Exploring substitutions in a minibinder against a Deinococcus HDIG domain protein

The target is a putative nucleotidyltransferase with an HDIG domain from Deinococcus, and the sequence used may be just one domain of it. The binding site is a largely nonpolar helical surface, bordered by polar and charged side chains. All structures here, and every gain, loss or tie, are computational estimates rather than measurements.

Target sequence: MGLALEVRDGETKGHTDRVTALALRLARALRWGAYLHDIGKIAIPDTVLLKPGSLDAYEWAVMRSHVLEGLRFAQTLGFLPQAALEVVADHHERWDGQGYPADKAGHEISLAGRLFALCDVYNALTSERPYKAAWSPRAALAEIEAQAGRHFDPELTQLFVQVIGVHQALSH

Starting binder sequence: MKKLTKRDLILIIALIFLWQAPGDPEPNDNDEKAFAILAKGMMEGKSLKESMSEAMKYLKENQ

Co-folded model of the target and the binder:
């Protein structure tokens, strides 16, 4: 027991305090990001935003532009933490590089952006919607695991599923 | 800047989910204490489940 504690305590107390502070900054950033990530859609014409049916290539470029407009708006506010700006910039990027607007792949995507993607999809799947019932947490996590290495960071996905699974088990 | 460990990432994810009030811009004192309980438990070698259980018990028992 003492030897195991010594190995685990090889990290300084300062490191743990910095990780705790980082976690708080990320949680705040995710809250700001959730509010702000689609604010750039204000600049999208209703003829594109509300169009029934398929969008053409030009209309898709307009839809994708909301990320850049949202980032520009968020930057002008002047009080947002860097991690919130990272969420706004990165929230449509995919781990596999098939996202937008910058086609970032892997660790090019901010940690805040990679965490937000998991939280956003989990919330979307587990929330009740018009025409669709909310998914169970178990079903939502299974879908998220299926997208590990594609939509989502595979290491963060494993940890996300672990934490949520424990939290759900303890909530009953 | 030091590299984040697996334990560090678990703590970050757990804080996000322990702090569940979507309209609250800041964690309250009870949220912060619950996170400290979780972090200390895992530093001491307790499992995620044991540490999370203690943090959630604190939240349930405190107003």
């Amino acid at each position: 027991m003492g030897l195991a504690l010594e190995v685990r305590d090889g990290e300084t107390k300062g490191h743990t305090d910095r990780v705790t502070a980082l976690a708080l900054r990320l949680a705040r950033a995710l809250r700001w990001g959730a509010y702000l990530h689609d604010i750039g859609k204000i600049a999208i014409p209703d003829t594109v935003l509300l169009k029934p049916g398929s969008l053409d290539a030009y209309e898709w470029a307009v839809m994708r532009s909301h990320v850049l407009e949202g980032l520009r708006f968020a930057q002008t506010l002047g009080f947002l933490p860097q991690a919130a700006l990272e969420v706004v910039a990165d929230h449509h990027e995919r781990w596999d590089g098939q996202g937008y607007p910058a086609d970032k792949a892997g660790h090019e995507i901010s940690l805040a952006g990679r965490l937000f993607a998991l939280c956003d999809v989990y919330n979307a799947l587990t929330s009740e919607r018009p025409y669709k019932a909310a998914w169970s947490p178990r079903a939502a996590l299974a879908e998220i695991e299926a997208q590990a290495g594609r939509h989502f960071d595979p290491e963060l996905t494993q940890l996300f599923v672990q934490v949520i699974g424990v939290h759900q088990a303890l909530s009953h | 800047m030091k590299k984040l460990t697996k334990r560090d990432l678990i703590l970050i994810i757990a804080l996000i989910f322990l702090w569940q009030a979507p309209g609250d811009p800041e964690p309250n004192d009870n949220d912060e204490k619950a996170f400290a309980i979780l972090a200390k438990g895992m530093m001491e070698g307790k499992s995620l489940k044991e540490s999370m259980s203690e943090a959630m018990k604190y939240l349930k028992e405190n107003q």

The binder has 63 residues and three helices. Its first helix lies across the target from Val19 to Arg31 and from Leu156 to Ile164, its second passes target Thr16, and its third meets target Val166 to Leu170. Each variant is built on the baseline, the best design so far, and compared with it. Substitutions always refer to the binder.

1. Changing Ile10 to Leu and Ala21 to Asp, both in the first helix, places the variant above the baseline in predicted affinity. Leu10 keeps the contact with target Leu159 and also reaches Gln162, while position 21 retains its backbone hydrogen bond to target Arg31. Leucine's greater liking for helices may help, as may an acid near the arginine, but their effects cannot be separated. Both are carried forward.

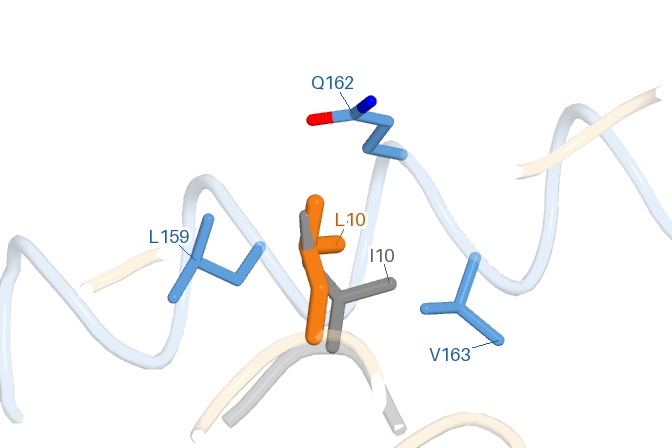
Ile10 to Leu beside target Leu159, Gln162 and Val163, with the old side chain gray, the new one orange and target residues blue. In every panel, a dashed line is a polar contact in that particular model; the description keeps to bonds found in a majority of the models.

2. With Phe17 to Ile and Pro25 to Arg introduced, predicted affinity rises. In the first helix, Ile17 preserves the ring's contacts with target Ile164 and His167 and adds Val163, suggesting that a compact aliphatic group fits well here. In the following loop, Arg25 forms a backbone hydrogen bond to target Arg31, where proline had no lasting contact, and Asp21 loses its own. Either substitution could be responsible, and both join the baseline.

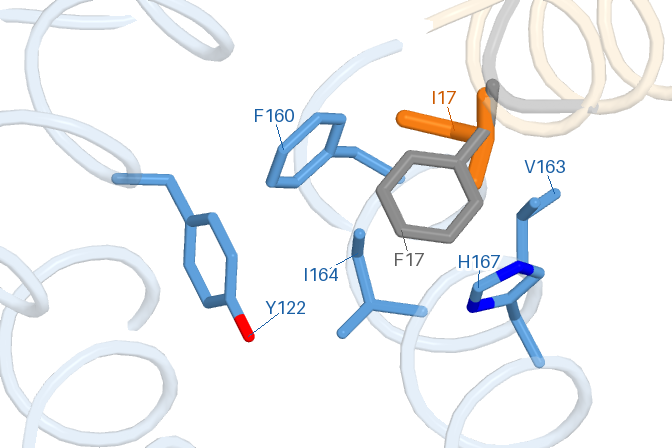
Phe17 to Ile among target Tyr122, Phe160, Val163, Ile164 and His167.

3. The variant with Leu11 to Glu and Ala39 to Gln is predicted to bind more loosely than the baseline. Leu11, in the first helix, rests against target Val19, which glutamate only grazes. Ala39, in the second, merely brushes target Thr20, whereas glutamine hydrogen bonds to it and to the Thr16 backbone. These bonds may not repay the lost nonpolar packing, which includes that of binder Ile12 on Val19 and Leu15 on Thr20. The baseline stands.

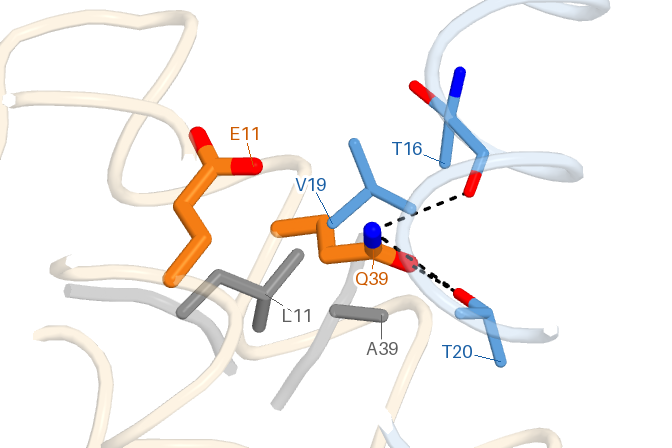
Ala39 to Gln and Leu11 to Glu near target Thr16, Val19 and Thr20.

4. Asp24 to Pro with Asn30 to Glu probably leaves the computed affinity unchanged. Loop residue 24 trades its salt bridge with target Arg31 for a backbone hydrogen bond, and binder Gly23 adds another, so this particular bridge seems dispensable. Position 30, in the second helix, has no persistent target contact either way. Neither substitution is kept.

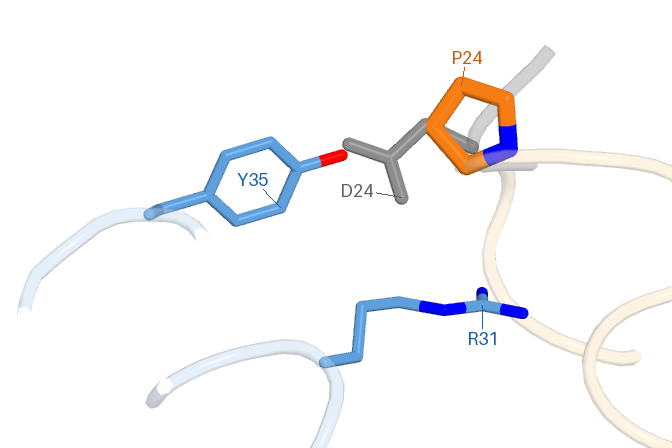
Asp24 to Pro beside target Arg31 and Tyr35.

5. For the variant combining Asp8 to Leu and Leu11 to Glu, computed affinity decreases. Asp8, in the first helix, hydrogen bonds to target His15 and lies against Val19. Leucine cannot make that bond and scarcely reaches either residue. Glu11 still meets Val19, but brings a charge to a nonpolar neighbor, and the binder's Ile12 and Leu15 contacts lost in variant 3 disappear again. The pair is dropped.

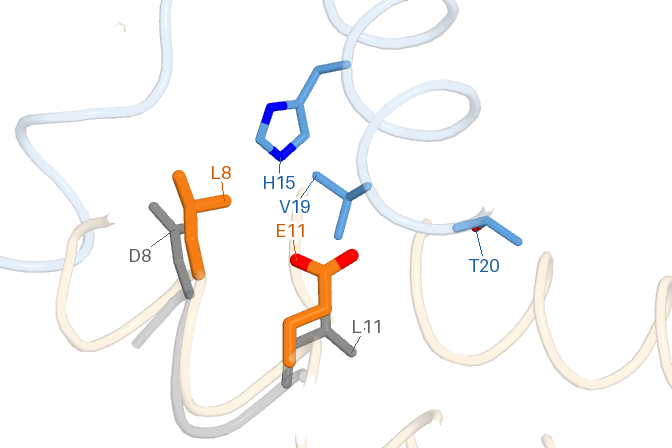
Asp8 to Leu and Leu11 to Glu near target His15, Val19 and Thr20.

6. Asp24 to Glu with Ala39 to Leu falls far below the baseline in predicted affinity. Glu24 replaces the salt bridge to target Arg31 with a backbone hydrogen bond, an exchange tolerated in variant 4. Suspicion therefore falls on Leu39, which presses against target Thr16 and Thr20 and may crowd a gap that suits alanine. Neither is retained.

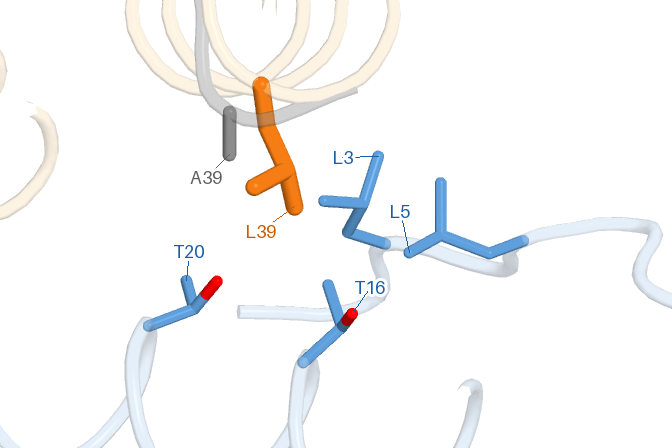
Ala39 to Leu among target Leu3, Leu5, Thr16 and Thr20.

7. With Leu15 to His and Ala39 to Lys, modelled affinity drops sharply. Binder His15 keeps the first helix in contact with target Thr20 and Ala23, though with a more polar surface. Lys39 reaches Thr16 and Thr20 and forms a salt bridge with target Asp17, but also approaches the like charge of target Lys13. Crowding, repulsion and the added polarity could each contribute. Both are discarded.

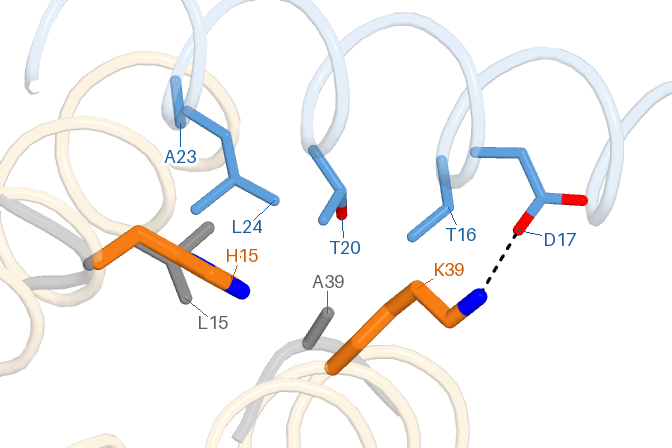
Leu15 to His and Ala39 to Lys near target Thr16, Asp17, Thr20, Ala23 and Leu24.

8. The variant with Trp19 to Phe and Phe35 to Leu is expected to bind on a par with the baseline. Late in the first helix, Phe19 covers target Ala27, Arg28 and Arg31 as tryptophan does, so a smaller ring appears sufficient. In the second helix, Leu35 loses most of phenylalanine's contact with target Leu24, at no evident net cost. The baseline is unchanged.

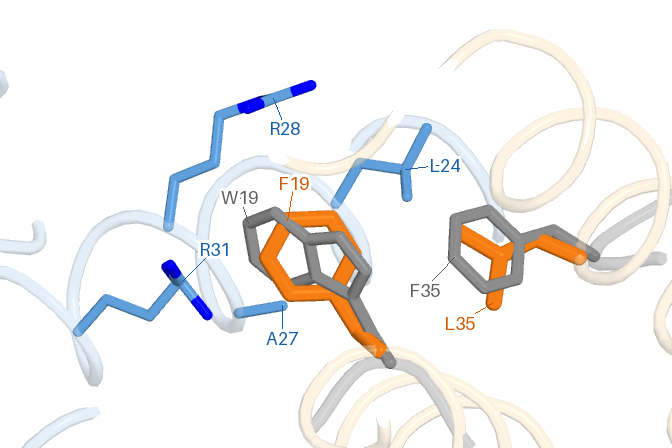
Trp19 to Phe and Phe35 to Leu beside target Leu24, Ala27, Arg28 and Arg31.

9. Ala39 to His, on its own, is predicted to lower affinity greatly. The ring contacts target Thr16 and hydrogen bonds to it, where alanine only brushed Thr20. Every larger residue tried here adds contacts yet belongs to a poorer variant, and this one isolates the position. The likely explanation is that there is little room between the second helix and the target. Alanine stays.

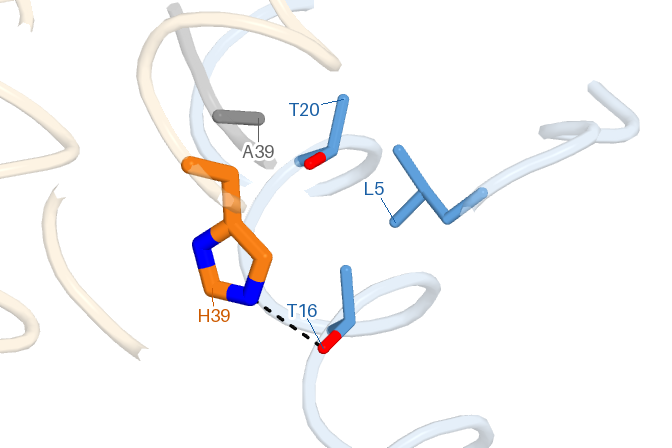
Ala39 to His near target Leu5, Thr16 and Thr20.

10. For Leu4 to Gln with Ile13 to Arg, computed affinity decreases steeply. In the baseline, Leu4 in the opening loop touches target Leu22, and Ile13 in the first helix nestles among target Leu115, Leu159, Phe160 and Val163. The variant cannot be placed reliably, so its contacts are unknown. Forcing a long, charged side chain into that nonpolar pocket is a plausible cause, although the loss of Leu4 may also matter. Both are rejected.

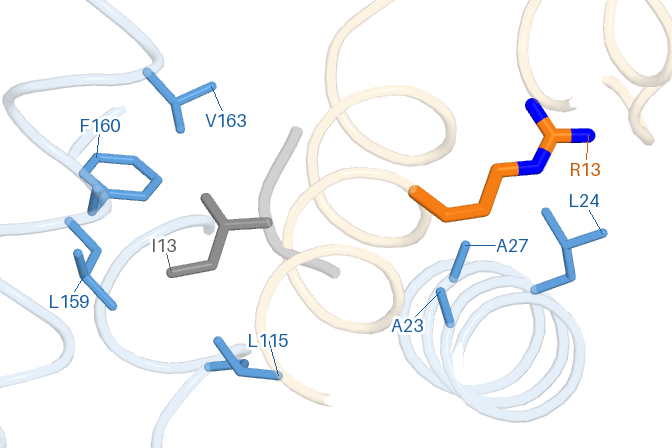
Ile13 to Arg, laid onto the earlier design's pose, among target Ala23, Leu24, Ala27, Leu115, Leu159, Phe160 and Val163.

11. Leu10 to Val with Asp24 to Lys comes out below the baseline in predicted affinity. Val10 still touches target Leu159, but it is shorter and less suited to a helix, and nearby binder Ala14 loses contact with target Val163. Lys24 exchanges the salt bridge for a backbone hydrogen bond and puts a positive charge near target Arg31. Either could account for the decline, and neither is kept.

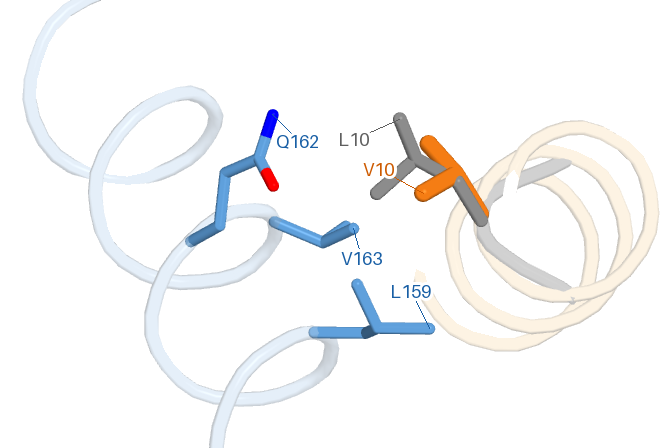
Leu10 to Val beside target Leu159, Gln162 and Val163.

12. With Arg25 to Glu and Met52 to Leu, predicted affinity holds steady. Glu25 loses the backbone hydrogen bond to target Arg31, but binder Asp21 regains one, which may compensate. In the third helix, Leu52 keeps methionine's contact with target Leu170 and shifts from Val166 to His167, preserving a nonpolar face. The baseline remains.

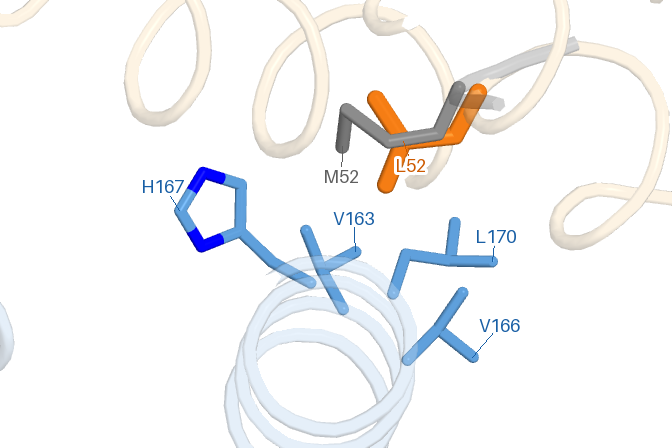
Met52 to Leu among target Val163, Val166, His167 and Leu170.

13. The Met43 to Glu variant is predicted to bind more tightly than the baseline. Like methionine, glutamate lies against target Thr16 from the second helix, and it adds a hydrogen bond to that residue. Binder Gly23 also gains a backbone bond to target Arg31, though this appears in poorer variants too. A polar side chain seems to suit this edge of the site, and Glu43 enters the baseline.

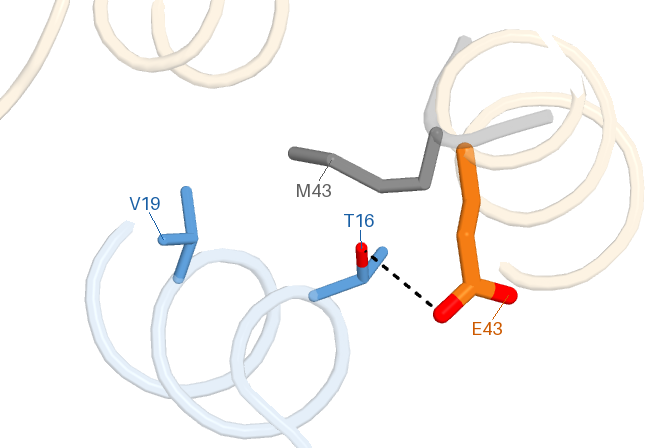
Met43 to Glu beside target Thr16 and Val19.

14. Met1 to Gln with Glu43 to Phe probably lowers the modelled affinity. The terminal residue has no lasting target contact in either form. Phe43 lies against target His15 and Thr16 but cannot keep the hydrogen bond, and binder Glu26 loses its salt bridge to target Arg31. A nonpolar ring at this polar edge is the likelier culprit. The pair is set aside.

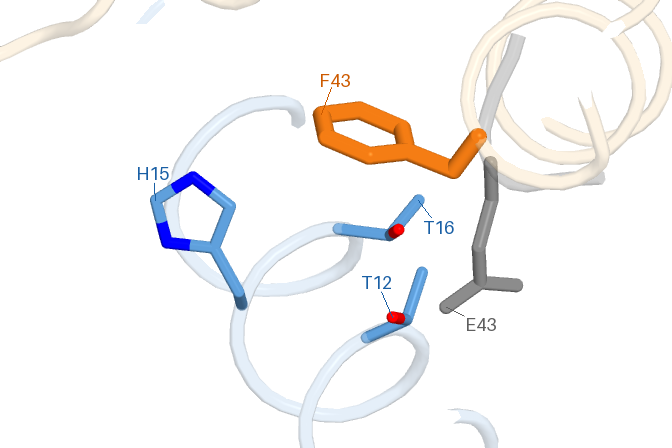
Glu43 to Phe near target Thr12, His15 and Thr16.

15. For Ile16 to Tyr with Met52 to Ile, modelled affinity decreases greatly. Tyr16, in the first helix, keeps the contacts with target Ala27 and Leu30 and extends to Cys119, while Ile52 retains those with Val166 and Leu170. Elsewhere, binder Asp8 loses packing against target His15, and Glu43 loses its hydrogen bond. The bulky phenol may unsettle the fit, though a beta-branched residue in the third helix could contribute. Neither is adopted.

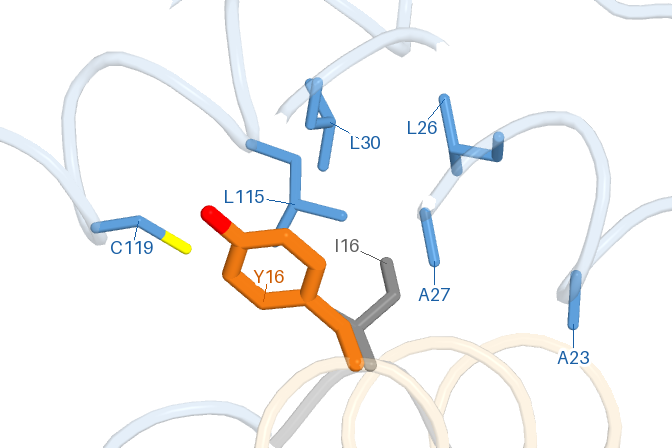
Ile16 to Tyr among target Ala23, Leu26, Ala27, Leu30, Leu115 and Cys119.

16. Glu43 to Gln sits level with the baseline in predicted affinity. Glutamine lacks the hydrogen bond to target Thr16 but lies along Thr12, Lys13 and Thr16. Neither the charge nor that bond therefore seems essential, and a flexible polar side chain may be enough. Glu43 stays.

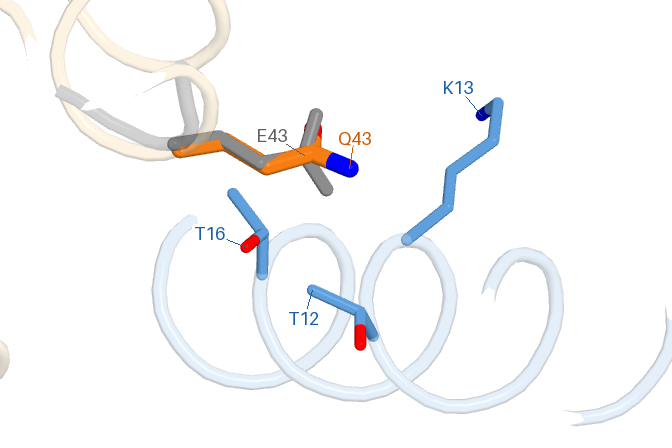
Glu43 to Gln beside target Thr12, Lys13 and Thr16.

17. With Leu48 to Lys and Met56 to Tyr, predicted affinity falls sharply. In the baseline's third helix, Leu48 covers target Gln162, Val163 and Val166, and Met56 meets His167 and Leu170. No dependable binding arrangement emerges for the variant. A charge against the valines or a rigid ring in place of methionine could each disrupt this patch. Both are dropped.

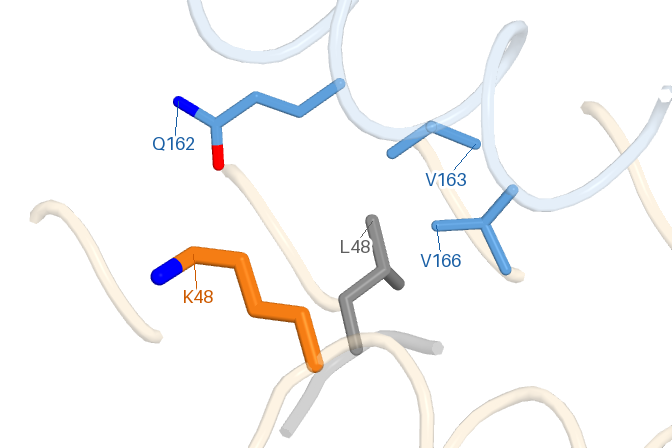
Leu48 to Lys near target Gln162, Val163 and Val166.

The best design is variant 13, which carries Ile10 to Leu, Phe17 to Ile, Ala21 to Asp, Pro25 to Arg and Met43 to Glu. Its interface is modelled with confidence, and its predicted affinity is far above that of the starting binder.

Final binder sequence: MKKLTKRDLLLIIALIILWQDPGDREPNDNDEKAFAILAKGMEEGKSLKESMSEAMKYLKENQ

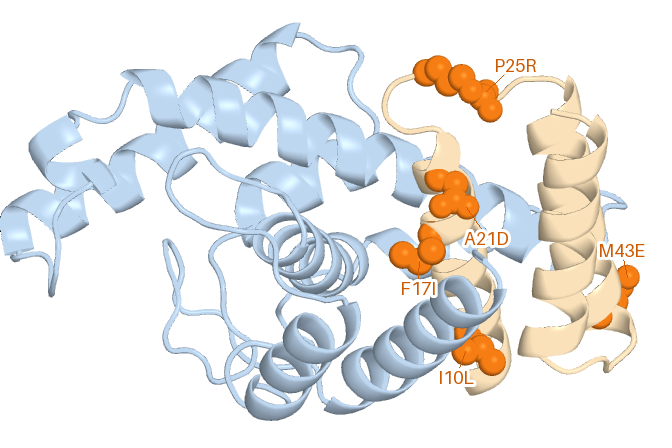
The final complex, with the target pale blue, the binder pale orange and side chains that differ from the start shown as orange spheres.

The predictions favor a binder with a nonpolar, mostly aliphatic core. Ile13 fills the pocket around target Leu115 and Phe160, Ile16 meets target Ala27 and Leu30, and Leu10 and Ile17 line the target helix from Leu159 to His167. Leu11 and Leu15 cover target Val19 to Ala23, while Leu48, Met52 and Met56 extend the interface to target Leu170. There appears to be latitude for leucine at binder position 52 and phenylalanine at 19.

At the rim, the predictions favor polar partners: Asp8 for target His15, glutamate or glutamine at 43 for target Thr16, and a loop offering backbone and acidic groups to target Arg28 and Arg31. They argue against enlarging Ala39, even when that adds hydrogen bonds. Less certainly, since these substitutions came in pairs, they also disfavor charges at binder positions 11, 13 and 48 and bulky rings at 16 and 43.